One tyrosine on a helix of the target, a DUF2508 family protein from Roseburia, is the landmark of this site: the starting antibody Fv gathers its heavy CDR-H2 loop around it.

Target sequence: MFRFFQPEKTNDAHYTVLMNDLHQTAQDLQDAYRNLENVIDPDMIDCCIYELYSVQMRYKFLLASIKKIEDSYTKNPLEVSKS

Starting Fv: VH: EVQLVQSGAEVKKPGESLKISCKGSGYTFTFYSIGWVRQMPGKGLEWMGDIEPLISDTTYSEKFKVQVTISADKSISTAYLQWSSLKASDTAMYYCARLLDDYGGYPHEVFDYWGQGTLVTVSS VL: DIVMTQTPLSLSVTPGQPASISCRSSQSLLHSDGNTYLHWYLQKPGQSPQLLIYKVSNRFSGVPDRFSGSGSGTDFTLKISRVEAEDVGVYYCSQTAGDPLTFGQGTKVEIK

Backbone model:
Amino acid sequence: MFRFFQPEKTNDAHYTVLMNDLHQTAQDLQDAYRNLENVIDPDMIDCCIYELYSVQMRYKFLLASIKKIEDSYTKNPLEVSKS
Amino acid sequence: EVQLVQSGAEVKKPGESLKISCKGSGYTFTFYSIGWVRQMPGKGLEWMGDIEPLISDTTYSEKFKVQVTISADKSISTAYLQWSSLKASDTAMYYCARLLDDYGGYPHEVFDYWGQGTLVTVSS
Amino acid sequence: DIVMTQTPLSLSVTPGQPASISCRSSQSLLHSDGNTYLHWYLQKPGQSPQLLIYKVSNRFSGVPDRFSGSGSGTDFTLKISRVEAEDVGVYYCSQTAGDPLTFGQGTKVEIK
């Protein structure tokens, strides 16, 4: 029982949500960079920089979270969900 | 099994262009950066730069910044190192390697898996 | 750039005997997150480098426990408790605490 890894015979719903969020956040990161490149107003430059940092942190969090889930699949020898 | 398979050895002349490849398999390619490392004959290791394929973010060593281009094609899990005009001093072994960060998202990456290397020989 | 200096540059060891390699950095490798970003690689003859130790003392997957790392700040040591024939090659320390990432010049280990 306690060695039983999450019994996902299909994709983990949590994993799927994280993957969707990661792809959206990767796009948001590109958009934030573009906004910083195009900004003219000096006060808006700082706003764009803080927005960029926020999106970068979210991106790193999502990527790290997904990597942890993927690593748990490969390190659990009791993965009974596989076909 | 994580594998990085590089394109074969190249013999070139000065002034020619070259693009060498590094194909990753056995893992989610876009989740890890690929770094490029040069080893000149009989010398140590030099970091050239890396790419984060998911967002196409490249970082270059100042030494190599204007000499090479690093790119990736996510659809075929392949990273590239490219010269527009080779010099004899580019003769070296070139390795690609996967960068493993800790899950905290810091840029404190270590090369956990390496390609077999691509020998580039540039001579007139 | 953070300069990484290895000593000795070459080392001949009798099989079964211990070996020790020193790596010194020009700046502290301690990061504000509390980790120390010093790593060790081995390049066996005719092969690609392979990761041995990351963050000072953590053995990478599949690395035998005869390899151990220690140190802090700017001074680091790789130890091999009993050198085997398969341990020959060039050992590199590397840092990822600062930009750019840098390597030591290498220490060649041979069996005598």
């Amino acid at each position: 029982m306690f060695r039983f890894f999450q019994p996902e015979k299909t994709n983990d719903a949590h994993y799927t949500v994280l993957m969707n969020d990661l792809h959206q956040t990767a796009q948001d990161l590109q958009d934030a960079y573009r906004n910083l490149e195009n900004v003219i107003d000096p006060d808006m430059i700082d706003c764009c920089i803080y927005e960029l940092y926020s999106v970068q942190m979210r991106y790193k969090f999502l990527l790290a979270s997904i990597k942890k889930i993927e690593d748990s699949y490969t390190k659990n020898p009791l993965e009974v969900s596989k076909s | 099994e994580v594998q990085l398979v590089q394109s074969g050895a190249e013999v070139k002349k000065p002034g020619e262009s070259l693009k060498i490849s590094c194909k990753g398999s056995g893992y989610t390619f876009t989740f890890y950066s690929i770094g490029w490392v040069r080893q000149m004959p009989g010398k140590g290791l030099e970091w050239m730069g890396d790419i984060e394929p998911l967002i196409s973010d490249t970082t270059y060593s100042e030494k190599f910044k204007v000499q090479v281009t690093i790119s990736a094609d996510k659809s075929i899990s392949t990273a590239y190192l490219q010269w527009s005009s080779l010099k004899a001093s580019d003769t070296a072994m070139y390795y690609c390697a996967r960068l493993l960060d800790d899950y905290g998202g810091y840029p404190h990456e270590v090369f956990d898996y390496w390609g077999q290397g691509t020998l580039v020989t540039v001579s007139s | 750039d953070i300069v990484m200096t290895q000593t000795p540059l070459s080392l001949s060891v009798t099989p079964g005997q211990p070996a020790s390699i020193s790596c010194r950095s020009s700046q502290s490798l301690l990061h504000s997150d509390g980790n120390t970003y010093l790593h060790w690689y081995l390049q066996k003859p005719g092969q690609s480098p392979q990761l041995l130790i990351y963050k000072v003392s953590n053995r990478f997957s599949g690395v035998p426990d005869r390899f151990s790392g220690s140190g802090s700040g700017t001074d680091f040591t790789l130890k091999i408790s009993r050198v085997e024939a398969e341990d020959v090659g060039v050992y590199y320390c590397s840092q990822t605490a600062g930009d750019p990432l840098t390597f030591g010049q290498g220490t060649k280990v041979e069996i005598k």

Numbering runs sequentially along each chain, with no antibody scheme, and antibody residues are marked heavy or light. That tyrosine is target Y59, met by heavy E52, L54 and I55. In CDR-H1, heavy F31 covers a largely hydrophobic patch, heavy T28 hydrogen-bonds to target E70, and heavy Y32 lies against target K67. Heavy Y103, in CDR-H3, reaches target K67, K68 and D71.

All structures and binding effects here come from a prediction model's assessment of the interface, not from measurement. Each variant is made from, and compared with, the best design so far, which I call the template.

## Variant 1: heavy L54A

The predicted binding outlook for heavy L54A is negative. In the template, this CDR-H2 leucine rests against target L22 and Y59. With alanine, the model cannot place the antibody with confidence, so there are no new contacts to read. A methyl group is probably too short to span those two side chains. The leucine stays.

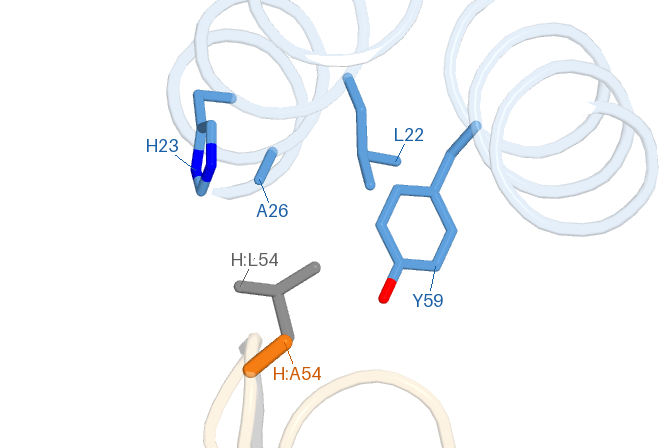
Heavy L54A laid onto the template's pose, with the old side chain gray, the new one orange, and target L22, H23, A26 and Y59 blue. Throughout, dashed lines are the polar contacts of just the one model drawn; the text goes by what most predictions agree on, which may be fewer bonds.

## Variant 2: heavy T30E

The way I see it, heavy T30E is a gain for predicted binding. The CDR-H1 threonine has no consistent partner, whereas glutamate hydrogen-bonds to target H23. Its extra length plausibly brings a good acceptor within reach of the histidine ring. This variant becomes the template.

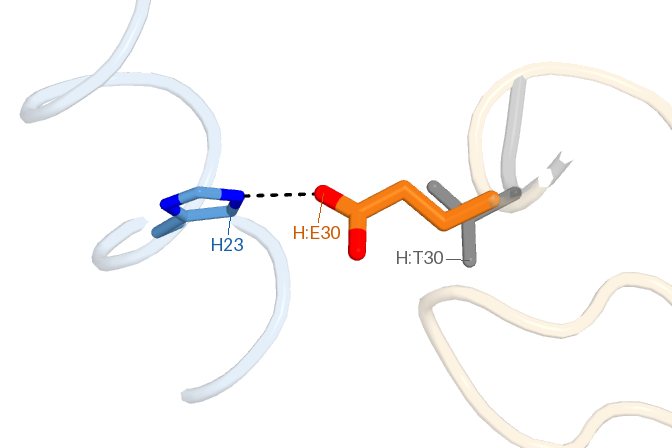
Heavy T30E beside target H23.

## Variant 3: heavy E30D and L54Q

With heavy E30D and L54Q together, modelled engagement with the target likely fades. Aspartate, one carbon shorter than glutamate, loses the hydrogen bond to target H23. Glutamine keeps target Y59 but gives up the leucine's contacts with target L22 and A26, nonpolar surfaces that offer an amide little. Either change could be responsible, and neither is kept.

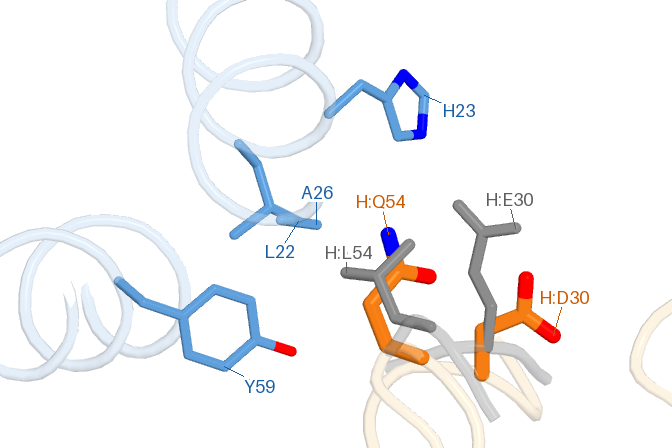
Heavy L54Q and E30D with target L22, H23, A26 and Y59.

## Variant 4: heavy I55T

The model estimates that heavy I55T diminishes binding. This CDR-H2 isoleucine nestles among target A26, L29 and Y59, while a backbone hydrogen bond links it to target Q30. Threonine retains that bond and the tyrosine contact but lets go of the alanine and leucine. It is branched like isoleucine, yet apparently too small or polar for this spot. The template is unchanged.

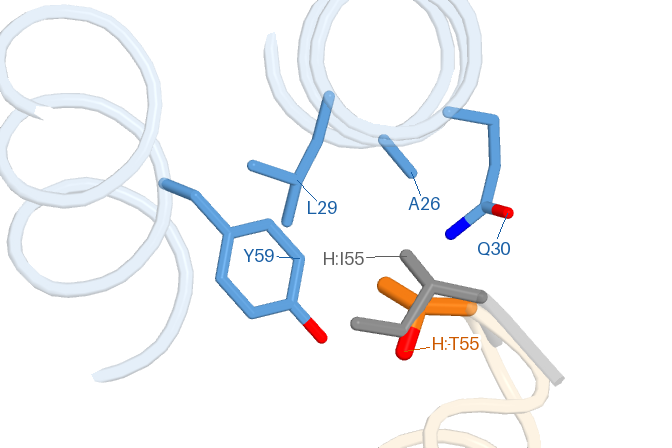
Heavy I55T among target A26, L29, Q30 and Y59.

## Variant 5: heavy E52D

For heavy E52D, the computed binding outlook is about neutral. Both acids sit against target Y59 and hydrogen-bond to it, so this CDR-H2 position seems to accept either length. Elsewhere, the bond between heavy E30 and target H23 disappears without an evident net cost. The template keeps its glutamate.

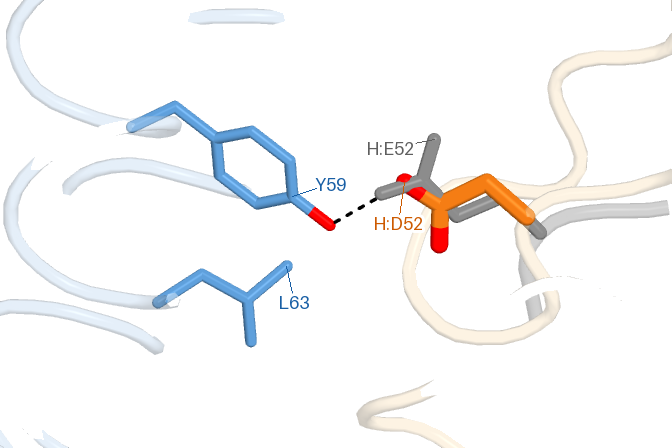
Heavy E52D with target Y59 and L63.

## Variant 6: heavy D57L

I read heavy D57L as a predicted gain for binding. The CDR-H2 aspartate only grazes target Y33, while leucine settles against it, and heavy I55 picks up packing with target Q30. An aromatic ring generally makes a better neighbour for a hydrocarbon than for a carboxylate, which may explain the result. The change is carried forward.

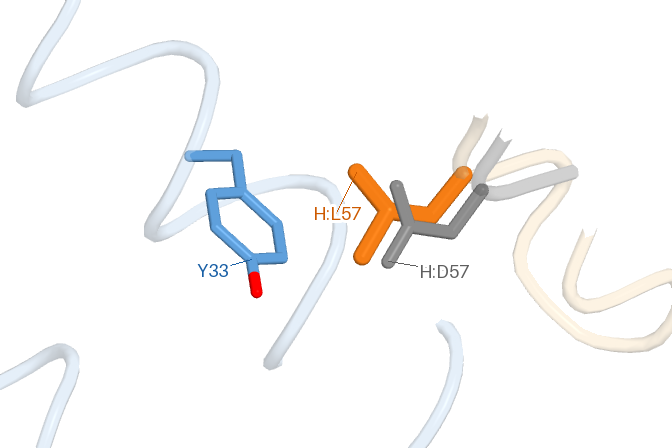
Heavy D57L next to target Y33.

## Variant 7: heavy T28Y

The heavy T28Y variant's engagement with the target is expected to fade. Threonine's hydrogen bond to target E70 gives way to tyrosine packing against target E70 and K82, near the C terminus, and the antibody shifts position. Both side chains carry a hydroxyl, but tyrosine holds it much farther out, presumably too far for the same bond. Threonine remains.

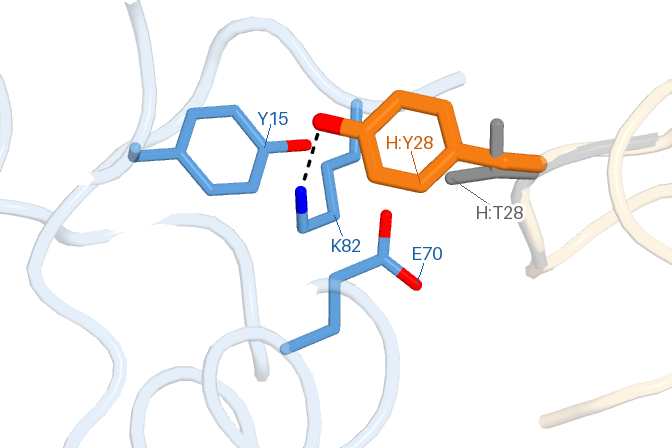
Heavy T28Y with target Y15, E70 and K82.

## Variant 8: heavy I55F

By the model's estimate, heavy I55F diminishes binding sharply. Isoleucine touches target A26, L29, Q30 and Y59, of which phenylalanine keeps only A26 and Y59. The antibody also moves, and the losses spread: heavy E30 parts from target H23, heavy F31 from target L22, and heavy L54 from target A26.

My inference is that the rigid ring does not fit and displaces the neighbouring residues. Since threonine also falls short, the position seems to need a medium-sized aliphatic group. The template keeps isoleucine.

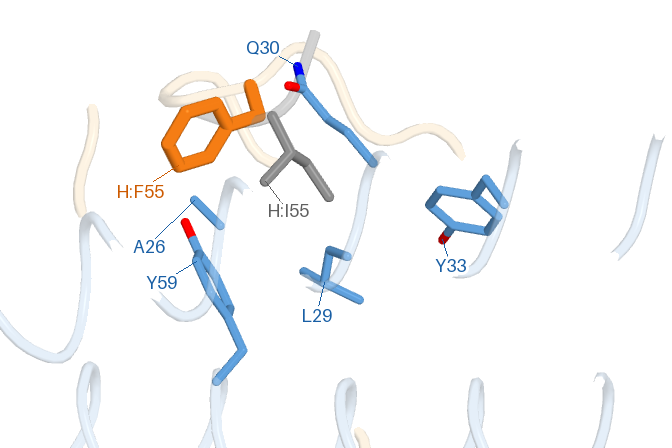
Heavy I55F among target A26, L29, Q30, Y33 and Y59.

## Variant 9: heavy E109R

Heavy E109R has a roughly neutral predicted binding outlook. Neither glutamate nor arginine makes lasting contact with the target from this CDR-H3 position, which is probably why even a charge reversal matters so little. The change is not adopted.

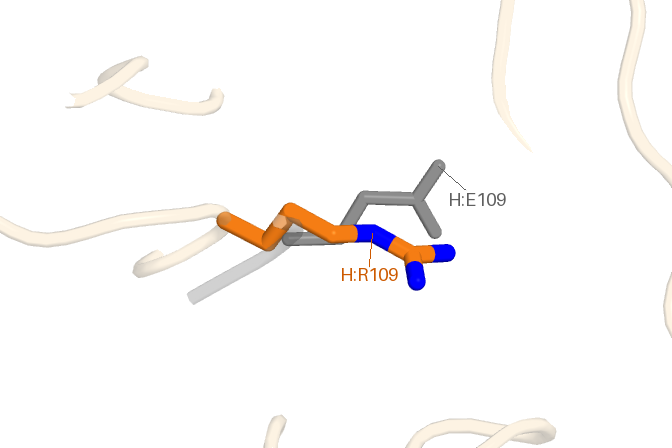
Heavy E109R, with no target residue near enough to be drawn.

## Variant 10: heavy Y32W and Y103I

As I see it, pairing heavy Y32W with Y103I is a non-event for predicted binding. Tryptophan lies against target K67 just as heavy Y32 does. In CDR-H3, isoleucine retains the contact with target A64 and trades target K67 for K68. Both replacements seem to supply comparable packing, although opposing effects could be cancelling. Both tyrosines stay in the template.

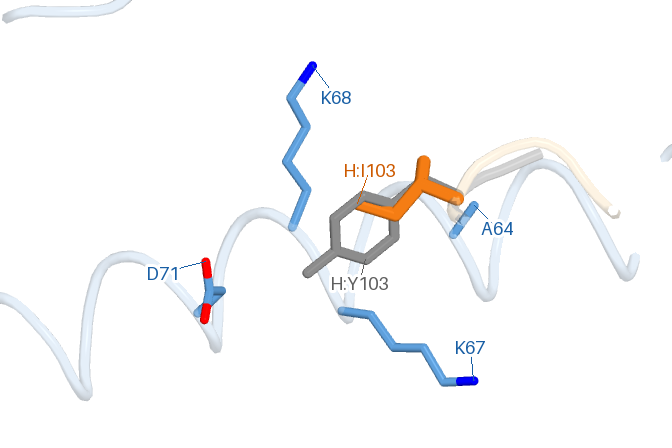
Heavy Y103I with target A64, K67, K68 and D71.

## Variant 11: heavy Y32K

Modelled engagement of the heavy Y32K variant fades severely. The template's tyrosine leans on target K67, but with lysine no reliable arrangement of the complex emerges. Removing a flat ring and placing a positive charge beside another could both hurt, though there are no dependable contacts to confirm either idea. The change is dropped.

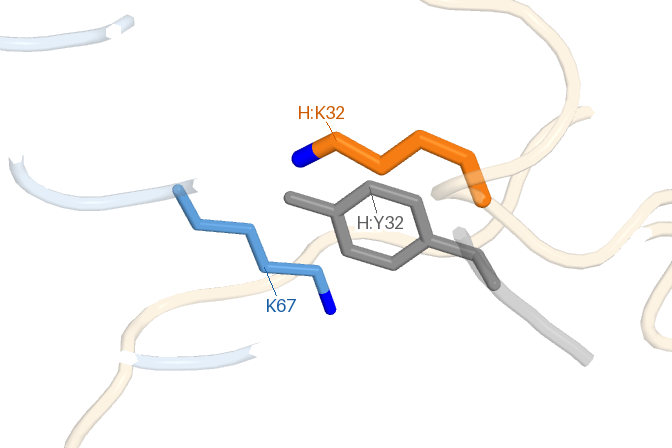
Heavy Y32K with target K67.

## Variant 12: heavy E52D and L100E

The model estimates that heavy E52D and L100E together boost binding. Aspartate preserves the packing and hydrogen bond with target Y59. In CDR-H3, heavy L100 has no regular partner, while its glutamate replacement forms a salt bridge with target K67, and heavy D101 loses its own bridge to that lysine. Heavy I55 regains its backbone bond to target Q30, but heavy E30 loses its bond to target H23 and heavy Y103 leaves target A64.

Because heavy E52D alone is about neutral on an earlier template, I suspect the new salt bridge helps. Heavy L100E is not tested alone, however, so the credit belongs to the pair. Both enter the template.

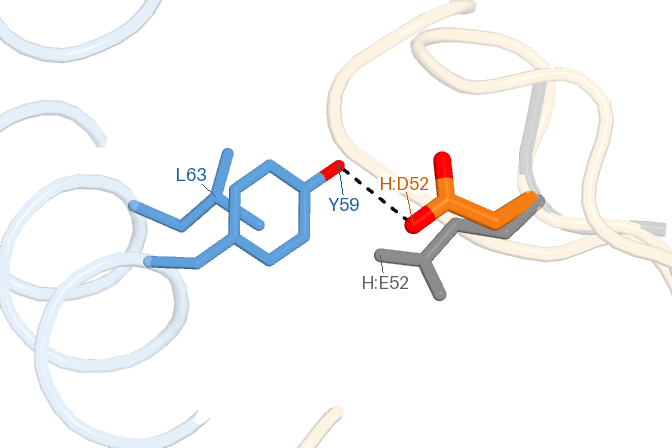
Heavy E52D alongside target Y59 and L63.

## Variant 13: heavy F31L and Y106F

The computed binding outlook for heavy F31L with Y106F is positive. Heavy F31 covers target M19, L22, L63, I66 and E70. The smaller leucine keeps only L63 and I66, along with the backbone hydrogen bond to target K67. In CDR-H3, heavy Y106 merely brushes target K60, whereas phenylalanine rests on target M57, a natural partner for a nonpolar ring. The pose adjusts, and heavy E30 recovers its bond to target H23.

The new seating may outweigh the reduced coverage at heavy position 31, but the two changes cannot be separated. Both are carried forward.

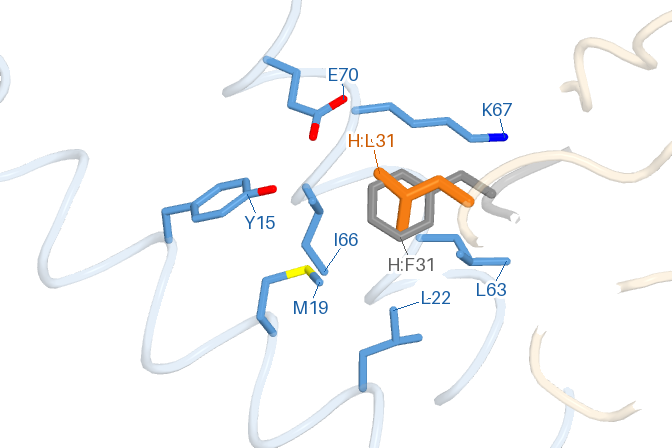
Heavy F31L with target Y15, M19, L22, L63, I66, K67 and E70.

## Variant 14: heavy G105D

To my eye, heavy G105D is a non-event for modelled binding. The CDR-H3 glycine has no stable target contact, and aspartate brings a backbone hydrogen bond to target K60. That bond may only repay the cost of displacing water or restricting the loop. Glycine is retained.

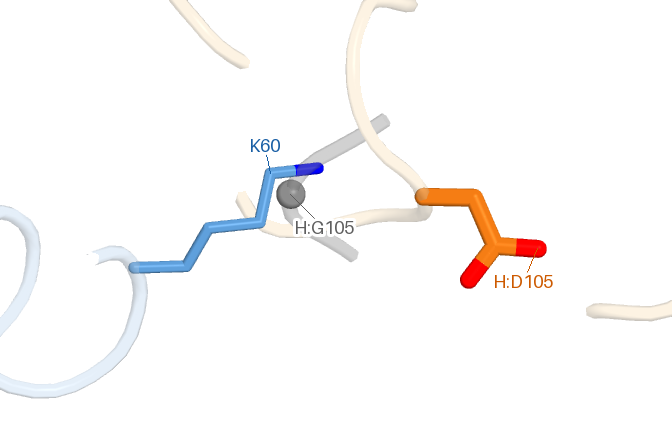
Heavy G105D near target K60, with the template laid onto the variant's pose.

## Variant 15: heavy Y32K

On the current template, heavy Y32K is again predicted to weaken engagement. This time the complex can be read: lysine touches target K67 as tyrosine does, but the antibody shifts and heavy L31 loses its backbone bond to that residue. Contact alone is apparently not enough, and the ring may help hold CDR-H1 in place. Tyrosine stays.

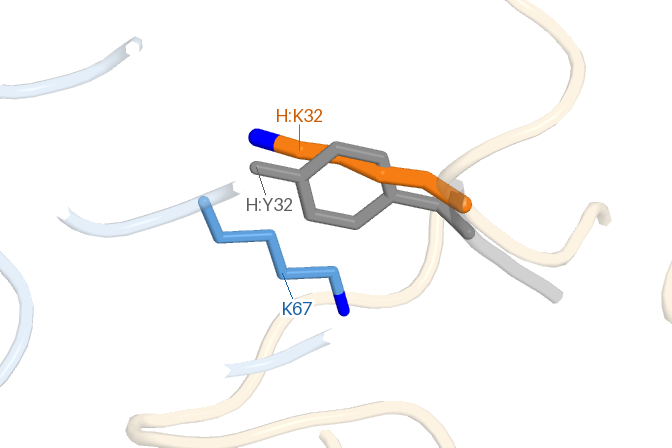
Heavy Y32K beside target K67.

## Variant 16: heavy Y32D

The model puts heavy Y32D down as diminishing binding. Aspartate replaces the ring's packing with a salt bridge to target K67, and heavy D101 bridges to the same lysine, while heavy L31 loses target I66. Since both charges fare worse at heavy position 32, repulsion cannot be the whole story. An aromatic face along the lysine's hydrocarbon stem seems to matter more, which also fits the tolerated tryptophan. The template stands.

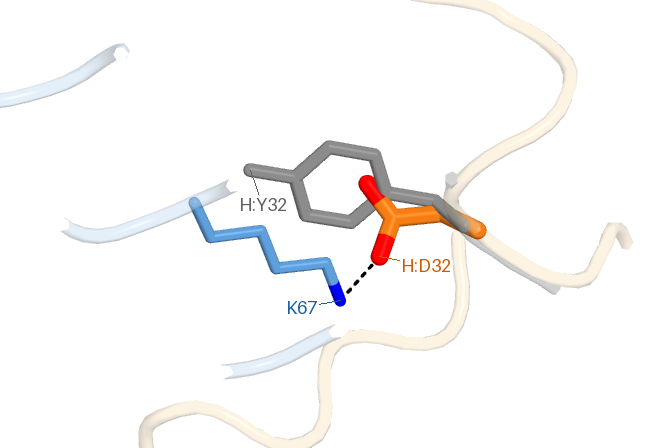
Heavy Y32D beside target K67.

## The best design and what the target wants

Variant 13 is the best overall, carrying heavy T30E, F31L, E52D, D57L, L100E and Y106F. Its predicted binding is far better than the start's, with moderate confidence in the modelled interface.

Final Fv: VH: EVQLVQSGAEVKKPGESLKISCKGSGYTFELYSIGWVRQMPGKGLEWMGDIDPLISLTTYSEKFKVQVTISADKSISTAYLQWSSLKASDTAMYYCARLEDDYGGFPHEVFDYWGQGTLVTVSS VL: DIVMTQTPLSLSVTPGQPASISCRSSQSLLHSDGNTYLHWYLQKPGQSPQLLIYKVSNRFSGVPDRFSGSGSGTDFTLKISRVEAEDVGVYYCSQTAGDPLTFGQGTKVEIK

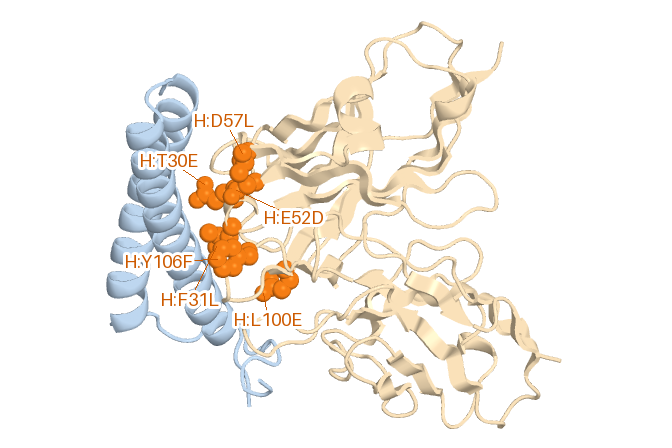
The whole final complex, with the target pale blue, the antibody pale orange, and side chains that differ from the start as orange spheres.

The predictions favor a heavy-chain interface built on close packing against the target's helices. In CDR-H2, that means aliphatic side chains: heavy L54 against target L22, H23, A26 and Y59, heavy I55 among target A26, L29, Q30 and Y59, and heavy L57 on target Y33. Either acid at heavy position 52 can hydrogen-bond to target Y59.

In CDR-H1, they favor a short hydroxyl side chain at heavy 28 for target E70, glutamate at heavy 30 for target H23, a hydrophobe at heavy 31 for target L63 and I66, and an aromatic ring at heavy 32 for target K67. CDR-H3 adds heavy Y103 on target A64 and heavy F106 on target M57. Heavy L31, E100 and F106 are supported only as members of pairs, and the heavy E100 salt bridge is not among the final model's contacts.

The modelled results argue against small or polar residues at heavy 54 and 55, bulky rings at heavy 28 and 55, and a charge in place of the ring at heavy 32, even when that charge makes a salt bridge.